# A nanobody against a phage integrase domain

Let's begin with the surface our nanobody covered: two helical stretches and the loop between them, where charged and hydrophobic side chains lay side by side. The target was a phage integrase central domain-containing protein from an unclassified Gilliamella, possibly just one domain of it.

Target sequence: MFFLSKLFKSTKPQTVNQWLDEYIKILDGRNLKPKTIEIKTYLIKVIRQQIGDNPLPQITPPDISKIIKIYTDQDKAPSAKCMYHLLKDVFREAYAHGWNDRNPAEP

Starting nanobody: DVQLVESGGGVVQPGGSLRLSCVASGYPVSDLLNGWYRQAPGKEREKVAHIYRSGRLHYADSAKGRFTISRDESKNTVYLQMNSLRPEDTAAYYCRAFDLRTAEAYWGQGTLVTVSS

Structure prediction before any mutation:
């Protein structure tokens, strides 16, 4: 297990888009309902539009807040909550893989 | 663009079996989230079964134990094997594909399944 896991290690992503391409593989492998996967994928499309080209290690808490504001400005609190949880998980996984020094979506 | 063509629908007696096929073109089925949906007359369309890119499966409660979703990458085809069919399974069955990279969904034209004695 450990040896084979190292053999399949992904190339270090440079941008948020490159990381998101790897993250959707993680998402697809979870025990989530298909509708949940689709909803998260729609939210990922928004993340790509806002910060997709940005260098992954340079994402900051203000970058996260700006994305959340898209939904709060439209009084879409449930969508804002879903986006926040998604951003938190995306960057938690990036931190866990060693791509970021901290999770910019954490306080 | 992804194109989906369903086949294999027909009329069967209760307790019978059918295998539905969904042939895809324009993109590999192994790279898509594939599923089967159905719509009975006067009812809303409902989920039946999904096969994830990883090969993991998900079934609606009404399908568990009776239906099996699978795919054949060499034929670029997704299947729904339906066993122990009941009159309430009578519906139009639709193949759906979803691309996680683009958030695009694609639908087939549907194939009719009628279960009657």
């Amino acid at each position: 297990m450990f040896f084979l896991s190292k053999l399949f290690k992904s190339t270090k992503p440079q941008t948020v888009n490159q990381w998101l391409d790897e993250y959707i593989k993680i998402l697809d492998g979870r025990n989530l309902k298909p509708k949940t996967i689709e909803i998260k994928t729609y939210l990922i499309k928004v993340i790509r539009q806002q910060i997709g080209d940005n260098p992954l290690p340079q994402i900051t808490p203000p970058d996260i807040s700006k994305i959340i504001k898209i939904y709060t400005d439209q009084d879409k609190a449930p969508s804002a909550k879903c986006m926040y949880h998604l951003l938190k998980d995306v960057f938690r996984e990036a931190y866990a893989h060693g791509w970021n020094d901290r999770n910019p979506a954490e306080p | 663009d992804v194109q989906l063509v369903e086949s294999g629908g027909g009329v069967v007696q209760p307790g019978g079996s059918l295998r539905l096929s969904c042939v895809a073109s324009g993109y590999p089925v192994s790279d898509l989230l594939n599923g089967w949906y159905r719509q009975a007359p006067g009812k809303e369309r409902e989920k039946v079964a999904h096969i994830y890119r990883s090969g993991r499966l998900h079934y609606a409660d009404s399908a568990k134990g009776r239906f099996t979703i699978s795919r054949d990458e060499s034929k670029n085809t997704v299947y729904l094997q339906m066993n122990s069919l009941r009159p309430e399974d009578t519906a139009a069955y639709y193949c759906r594909a979803f691309d996680l990279r683009t958030a695009e969904a694609y639908w087939g034209q549907g194939t009719l399944v009628t279960v009657s004695s």

Nothing here was made or tested; structures and binding effects alike were predicted. Numbering ran sequentially along each chain, without an antibody scheme. Each candidate put one mutation into the best nanobody so far, which I'll call the template.

## 1. F98→S

F98→S appeared highly detrimental to predicted binding. In CDR3, the phenylalanine had rested against target E38, T41 and Y42. With serine, the nanobody could not be placed reliably, suggesting that the ring had been an important support.

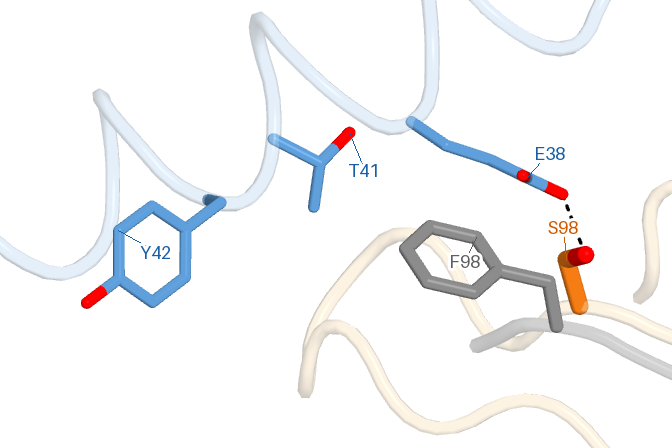
F98→S beside target E38, T41 and Y42, with the old side chain gray, the new one orange and target residues blue. Only one of the repeated predictions is pictured each time, with dashes for its possible hydrogen bonds; the discussion ignores those that don't recur across predictions.

## 2. F98→Y

For predicted binding, F98→Y was beneficial. The ring still lay against target E38 and T41, and although it lost Y42, it gained a hydrogen bond to T41. That bond probably outweighed the packing lost here and at binder Y52 and A103. This candidate became the template.

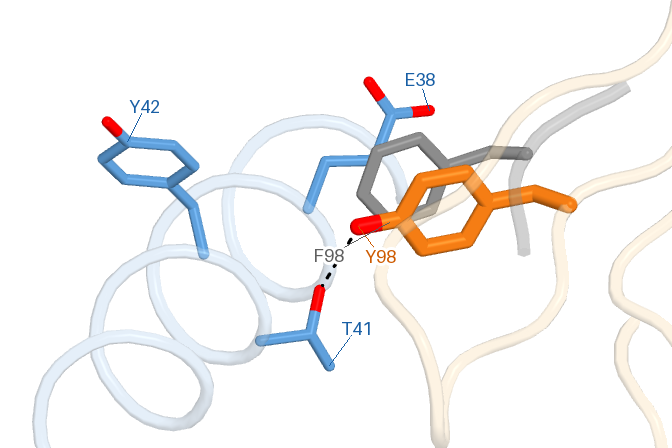
F98→Y with target E38, T41 and Y42.

## 3. Y52→F

Swapped into the template, Y52→F hardly altered computed binding. This CDR2 tyrosine had touched target L32, P34 and I37 and hydrogen-bonded to the L32 backbone. Phenylalanine kept only P34, but binder R56 took up a bond to that backbone, perhaps compensating. We kept tyrosine.

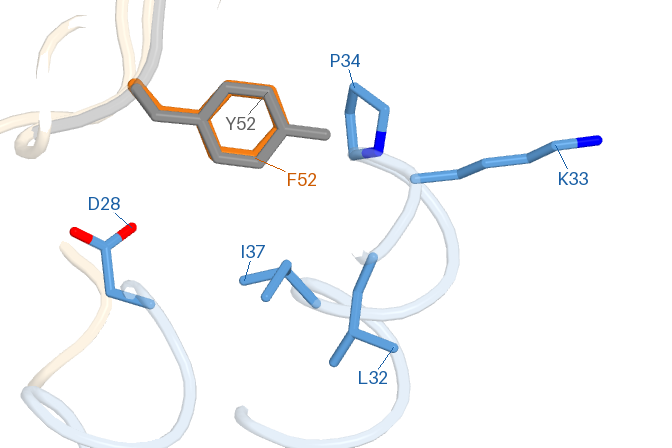
Y52→F near target L32, P34 and I37.

## 4. R56→M

Set against the template, R56→M was far inferior in modelled binding. The CDR2 arginine had only grazed target G29 and N31, yet methionine left no dependable binding arrangement. Such faint contacts did not explain the loss.

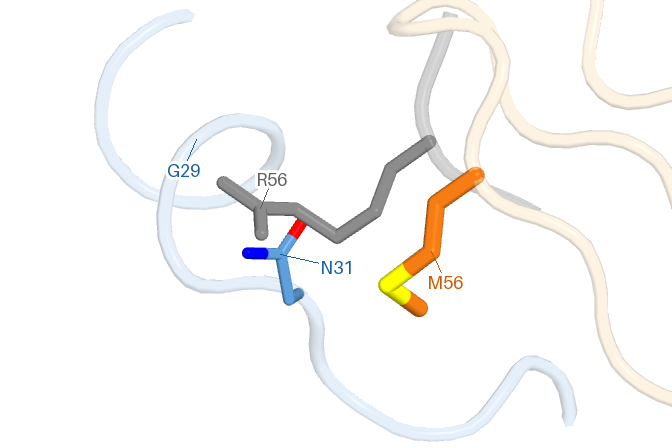
R56→M alongside target G29 and N31.

## 5. R96→H

The R96→H candidate was expected to bind less tightly than the template. The CDR3 arginine had formed a salt bridge with target E38, which histidine, shorter and mostly uncharged, only brushed. A new hydrogen bond from binder R56 to target N31 apparently could not make up for it.

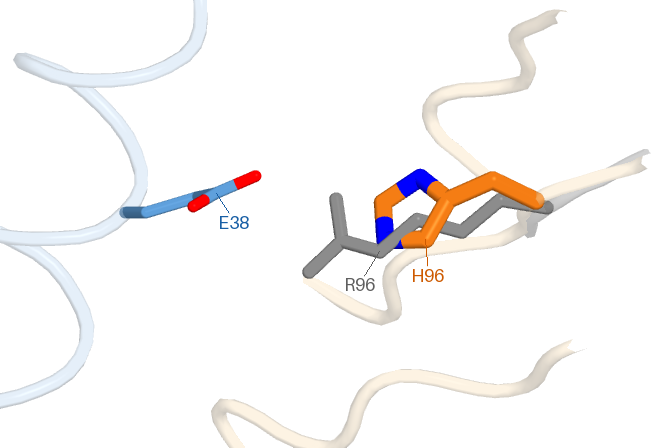
R96→H opposite target E38.

## 6. R53→W

With R53→W, the predicted advantage went to the template. In CDR2, arginine had leaned on target D28. Tryptophan added I24, K25 and a backbone hydrogen bond to D28, while binder L100 lost target I24. The bulky ring may have disturbed the neighboring CDR3 packing.

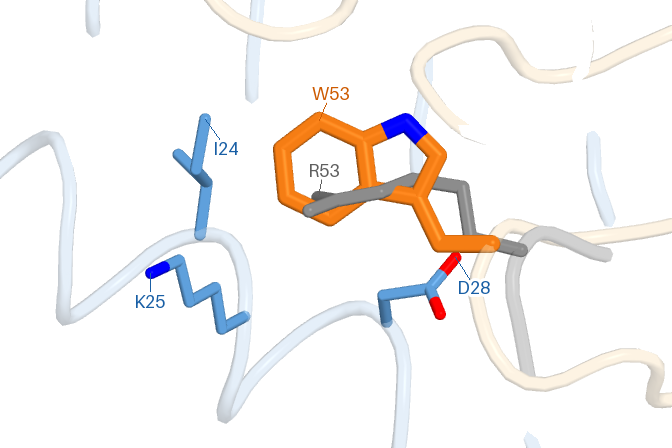
R53→W with target I24, K25 and D28.

## 7. D31→N

D31→N appeared inconsequential for predicted binding. Neither side chain at this CDR1 position touched the target consistently, which probably explained why removing the charge mattered so little. Aspartate stayed.

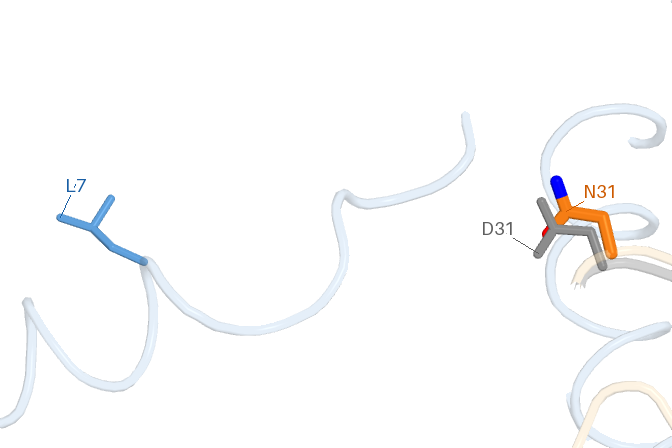
D31→N, shown with target L7.

## 8. R96→Q

For computed binding, R96→Q was severely detrimental. Glutamine can make hydrogen bonds, but it lacks the charge for arginine's salt bridge with target E38, and no convincing complex emerged. Polarity alone seemed insufficient.

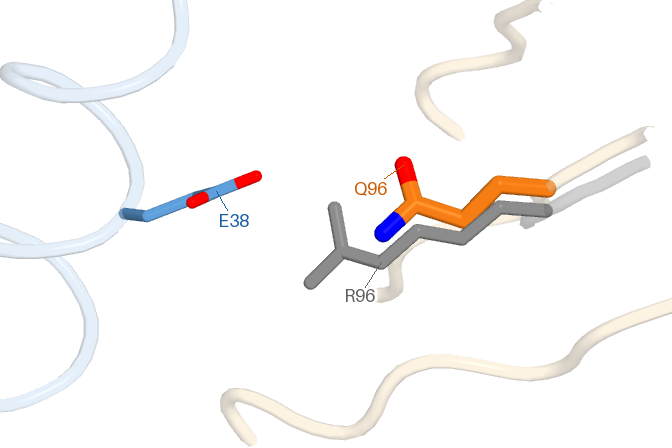
R96→Q facing target E38.

## 9. R56→L

Introduced into the template, R56→L greatly impaired modelled binding. Leucine, like methionine, left the nanobody's placement uncertain. Arginine's light touch on target G29 and N31 offered little explanation, but it had bonded to the target's R30 backbone in the starting design. Perhaps that loop needed a hydrogen-bond donor.

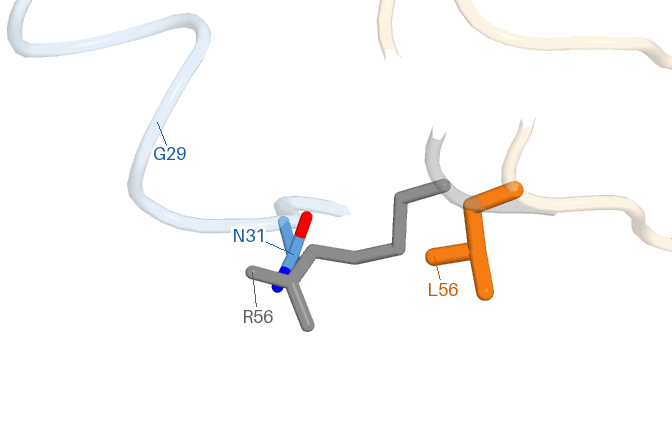
R56→L near target G29 and N31.

## 10. R96→S

Compared with the template, R96→S proved far inferior in predicted binding. Serine had neither the reach nor the charge to replace the salt bridge with target E38, and no reliable complex formed in the model. Every replacement here pointed to the value of that ion pair.

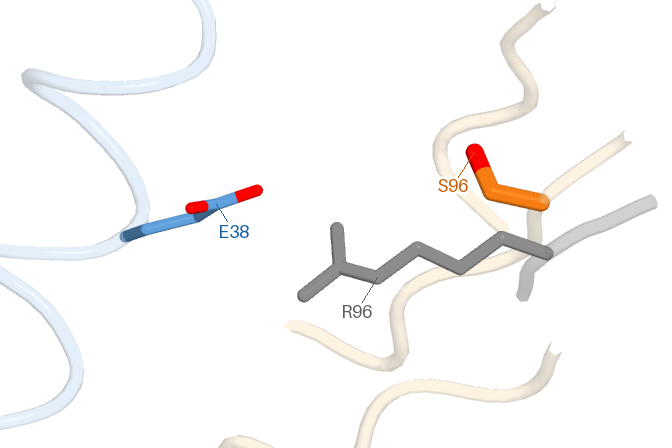
R96→S across from target E38.

## 11. R53→M

The R53→M candidate was expected to bind far more tightly than the template. Methionine kept arginine's packing on target D28 and added K25, plus a backbone hydrogen bond to D28. Nearby, binder Y52 settled against D28, S54 gained a bond to it, and R56 bonded to the target's L32 backbone, although L100 let go of D28.

Why methionine? It plausibly removed a positive charge beside target K25 without bringing tryptophan's bulk. This became the template, now carrying Y98 and M53.

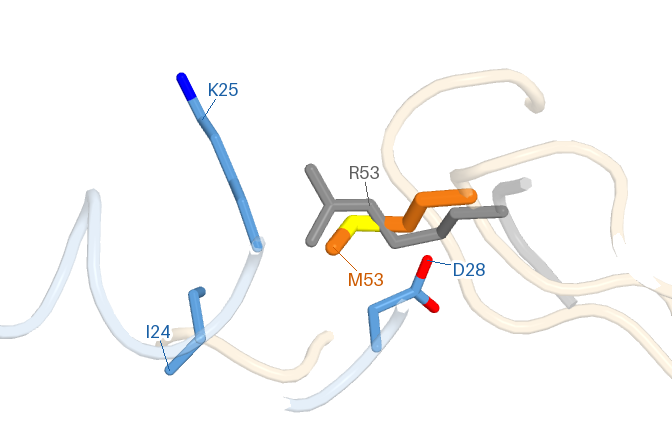
R53→M with target I24, K25 and D28.

## 12. L100→F

Between L100→F and the template, predicted binding favored the template by a wide margin. The CDR3 leucine had nestled against target I24, I37 and T41. Phenylalanine kept these and added D28, but binder Y52 lost target I37. The larger ring may have crowded its neighbor.

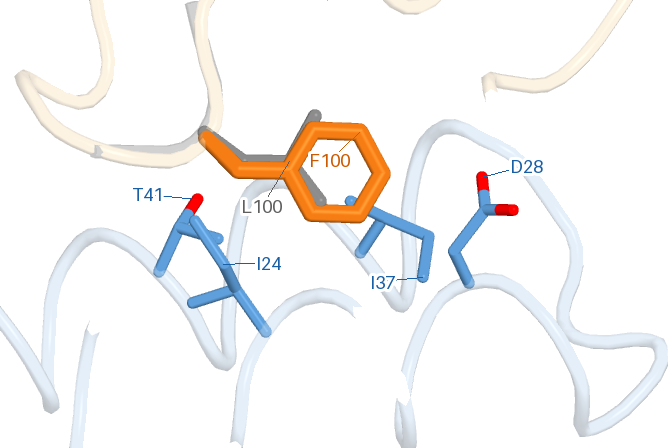
L100→F among target I24, D28, I37 and T41.

## 13. Y98→R

Y98→R appeared very damaging to computed binding. Tyrosine had packed against target E38 and T41, hydrogen-bonding to the E38 backbone and to T41. Arginine made a salt bridge with E38 but lost those hydrogen bonds and the T41 packing. Together with the serine result, this suggested that the site preferred an aromatic ring.

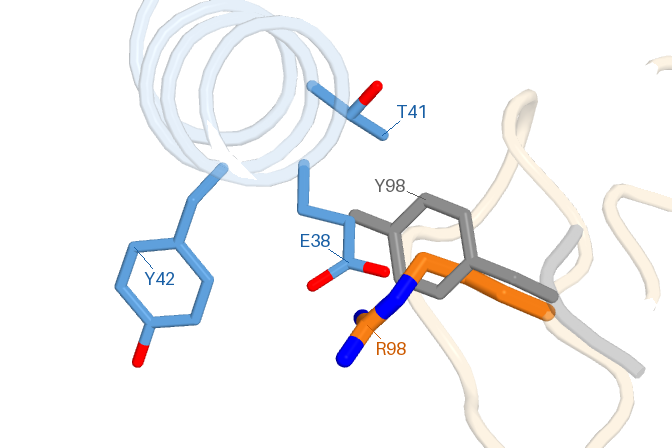
Y98→R beside target E38, T41 and Y42.

## 14. Y52→F

For predicted binding, Y52→F was neutral on this newer template too. The hydrogen bond to the target's L32 backbone disappeared, while the ring stayed against D28, P34 and I37. The hydroxyl seemed dispensable, but with nothing gained, tyrosine remained.

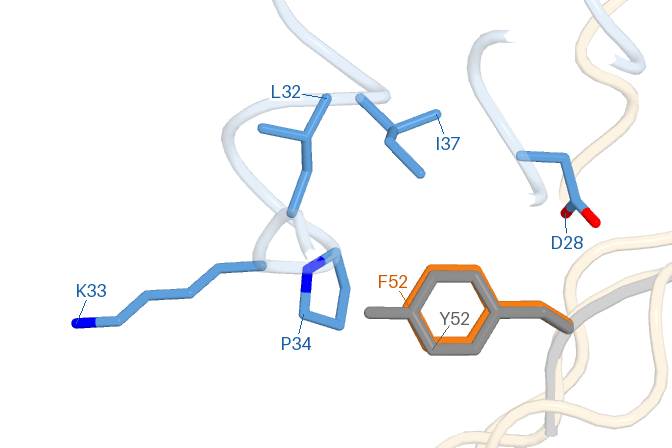
Y52→F near target D28, L32, P34 and I37.

## 15. T102→N

Placed in the template, T102→N left modelled binding essentially unchanged. Both threonine and asparagine merely skimmed target K45, so this CDR3 position probably contributed little. We kept threonine.

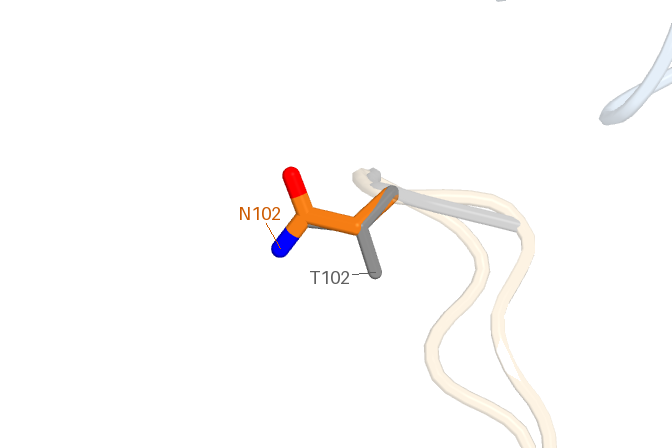
T102→N, with no target residue close enough to be drawn.

## 16. L100→I

Against the template, L100→I came out far inferior in computed binding. Isoleucine kept target I24 and T41 but lost I37, and binder Y98 stopped packing on T41. Isoleucine matches leucine in size but branches closer to the backbone. With phenylalanine also faring badly, shape seemed to matter beyond hydrophobicity.

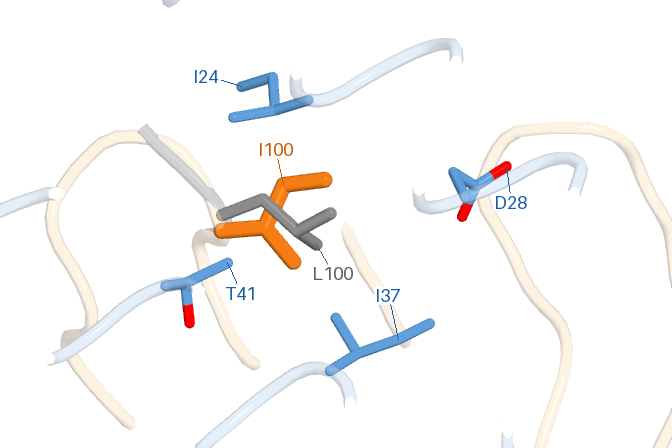
L100→I among target I24, D28, I37 and T41.

## 17. L33→W

The L33→W candidate was expected to bind more weakly than the template. This CDR1 leucine had touched target P34, and tryptophan added I37 and a hydrogen bond to D28. However, binder L100 lost I37, and R56 and Y98 lost bonds to the backbone of target L32 and E38, respectively. The ring probably displaced more useful contacts.

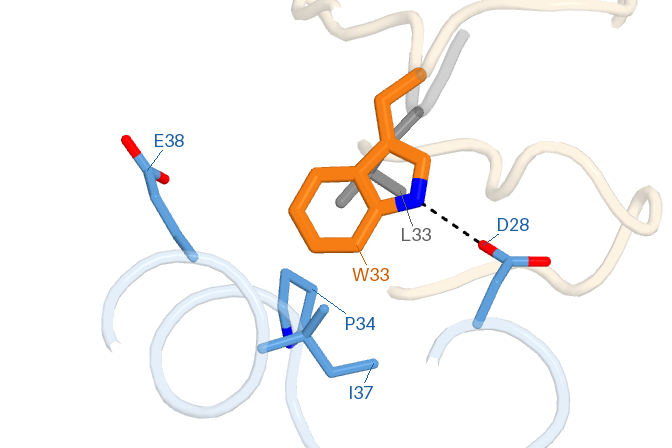
L33→W with target D28, P34 and I37.

## 18. R101→Y

R101→Y and the template tied in predicted binding. The CDR3 arginine had packed on target I24, with a backbone hydrogen bond to R48. Tyrosine kept I24 and gained D21, while the R48 bond and binder R56's bond to target L32 disappeared. The exchange may simply have balanced out, and arginine stayed.

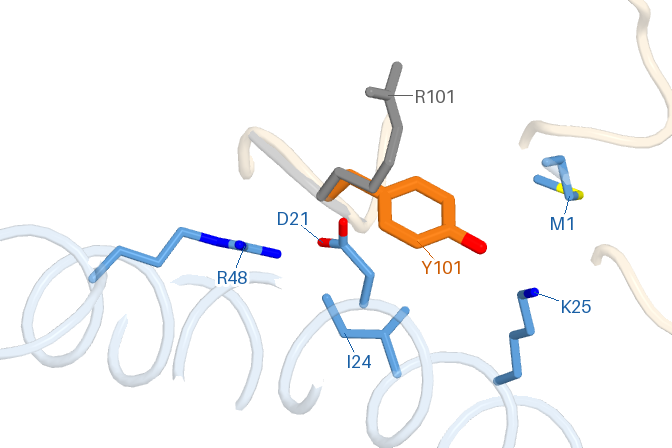
R101→Y near target D21, I24 and R48.

## What the predictions favored

The best design was candidate 11, carrying F98→Y + R53→M. It had a confidently modelled interface and was predicted to bind far better than the starting nanobody.

Final nanobody: DVQLVESGGGVVQPGGSLRLSCVASGYPVSDLLNGWYRQAPGKEREKVAHIYMSGRLHYADSAKGRFTISRDESKNTVYLQMNSLRPEDTAAYYCRAYDLRTAEAYWGQGTLVTVSS

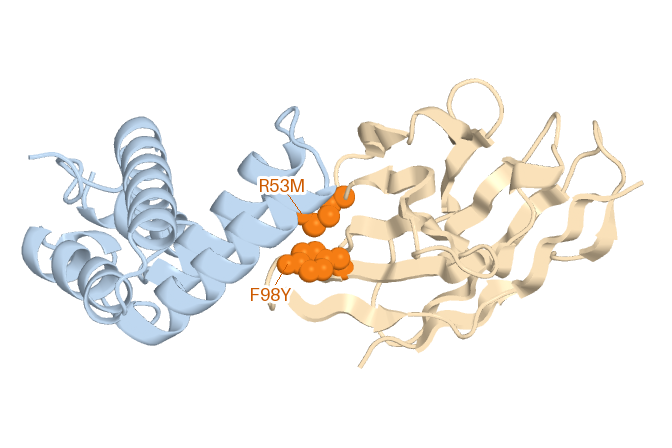
The whole final complex, with the target pale blue, the binder pale orange and the side chains that differ from the start as orange spheres.

So what did this target want? In CDR3, the predictions favored arginine at 96 to pair with target E38, and an aromatic ring at 98, preferably tyrosine, which could hydrogen-bond to target T41. At 100 they favored leucine, fitted against target I24, I37 and T41.

In CDR2, they favored a slim, uncharged methionine at 53 against target K25 and D28, with binder S54 bonding to D28. Either tyrosine or phenylalanine served at 52. Arginine was preferred at 56, where it finally bonded to the backbone of target D28, R30 and L32. Binder L33, H50 and H58 surrounded target P34, though the histidines were never varied. Positions 31, 101 and 102 each tolerated the one substitution tried.

The predictions argued against losing the charge at 96, the ring at 98 or leucine's shape at 100, and against hydrophobic replacements at 56. They also discouraged large rings at 33, 53 and 100, each of which reached more of the target while a neighbor lost its hold.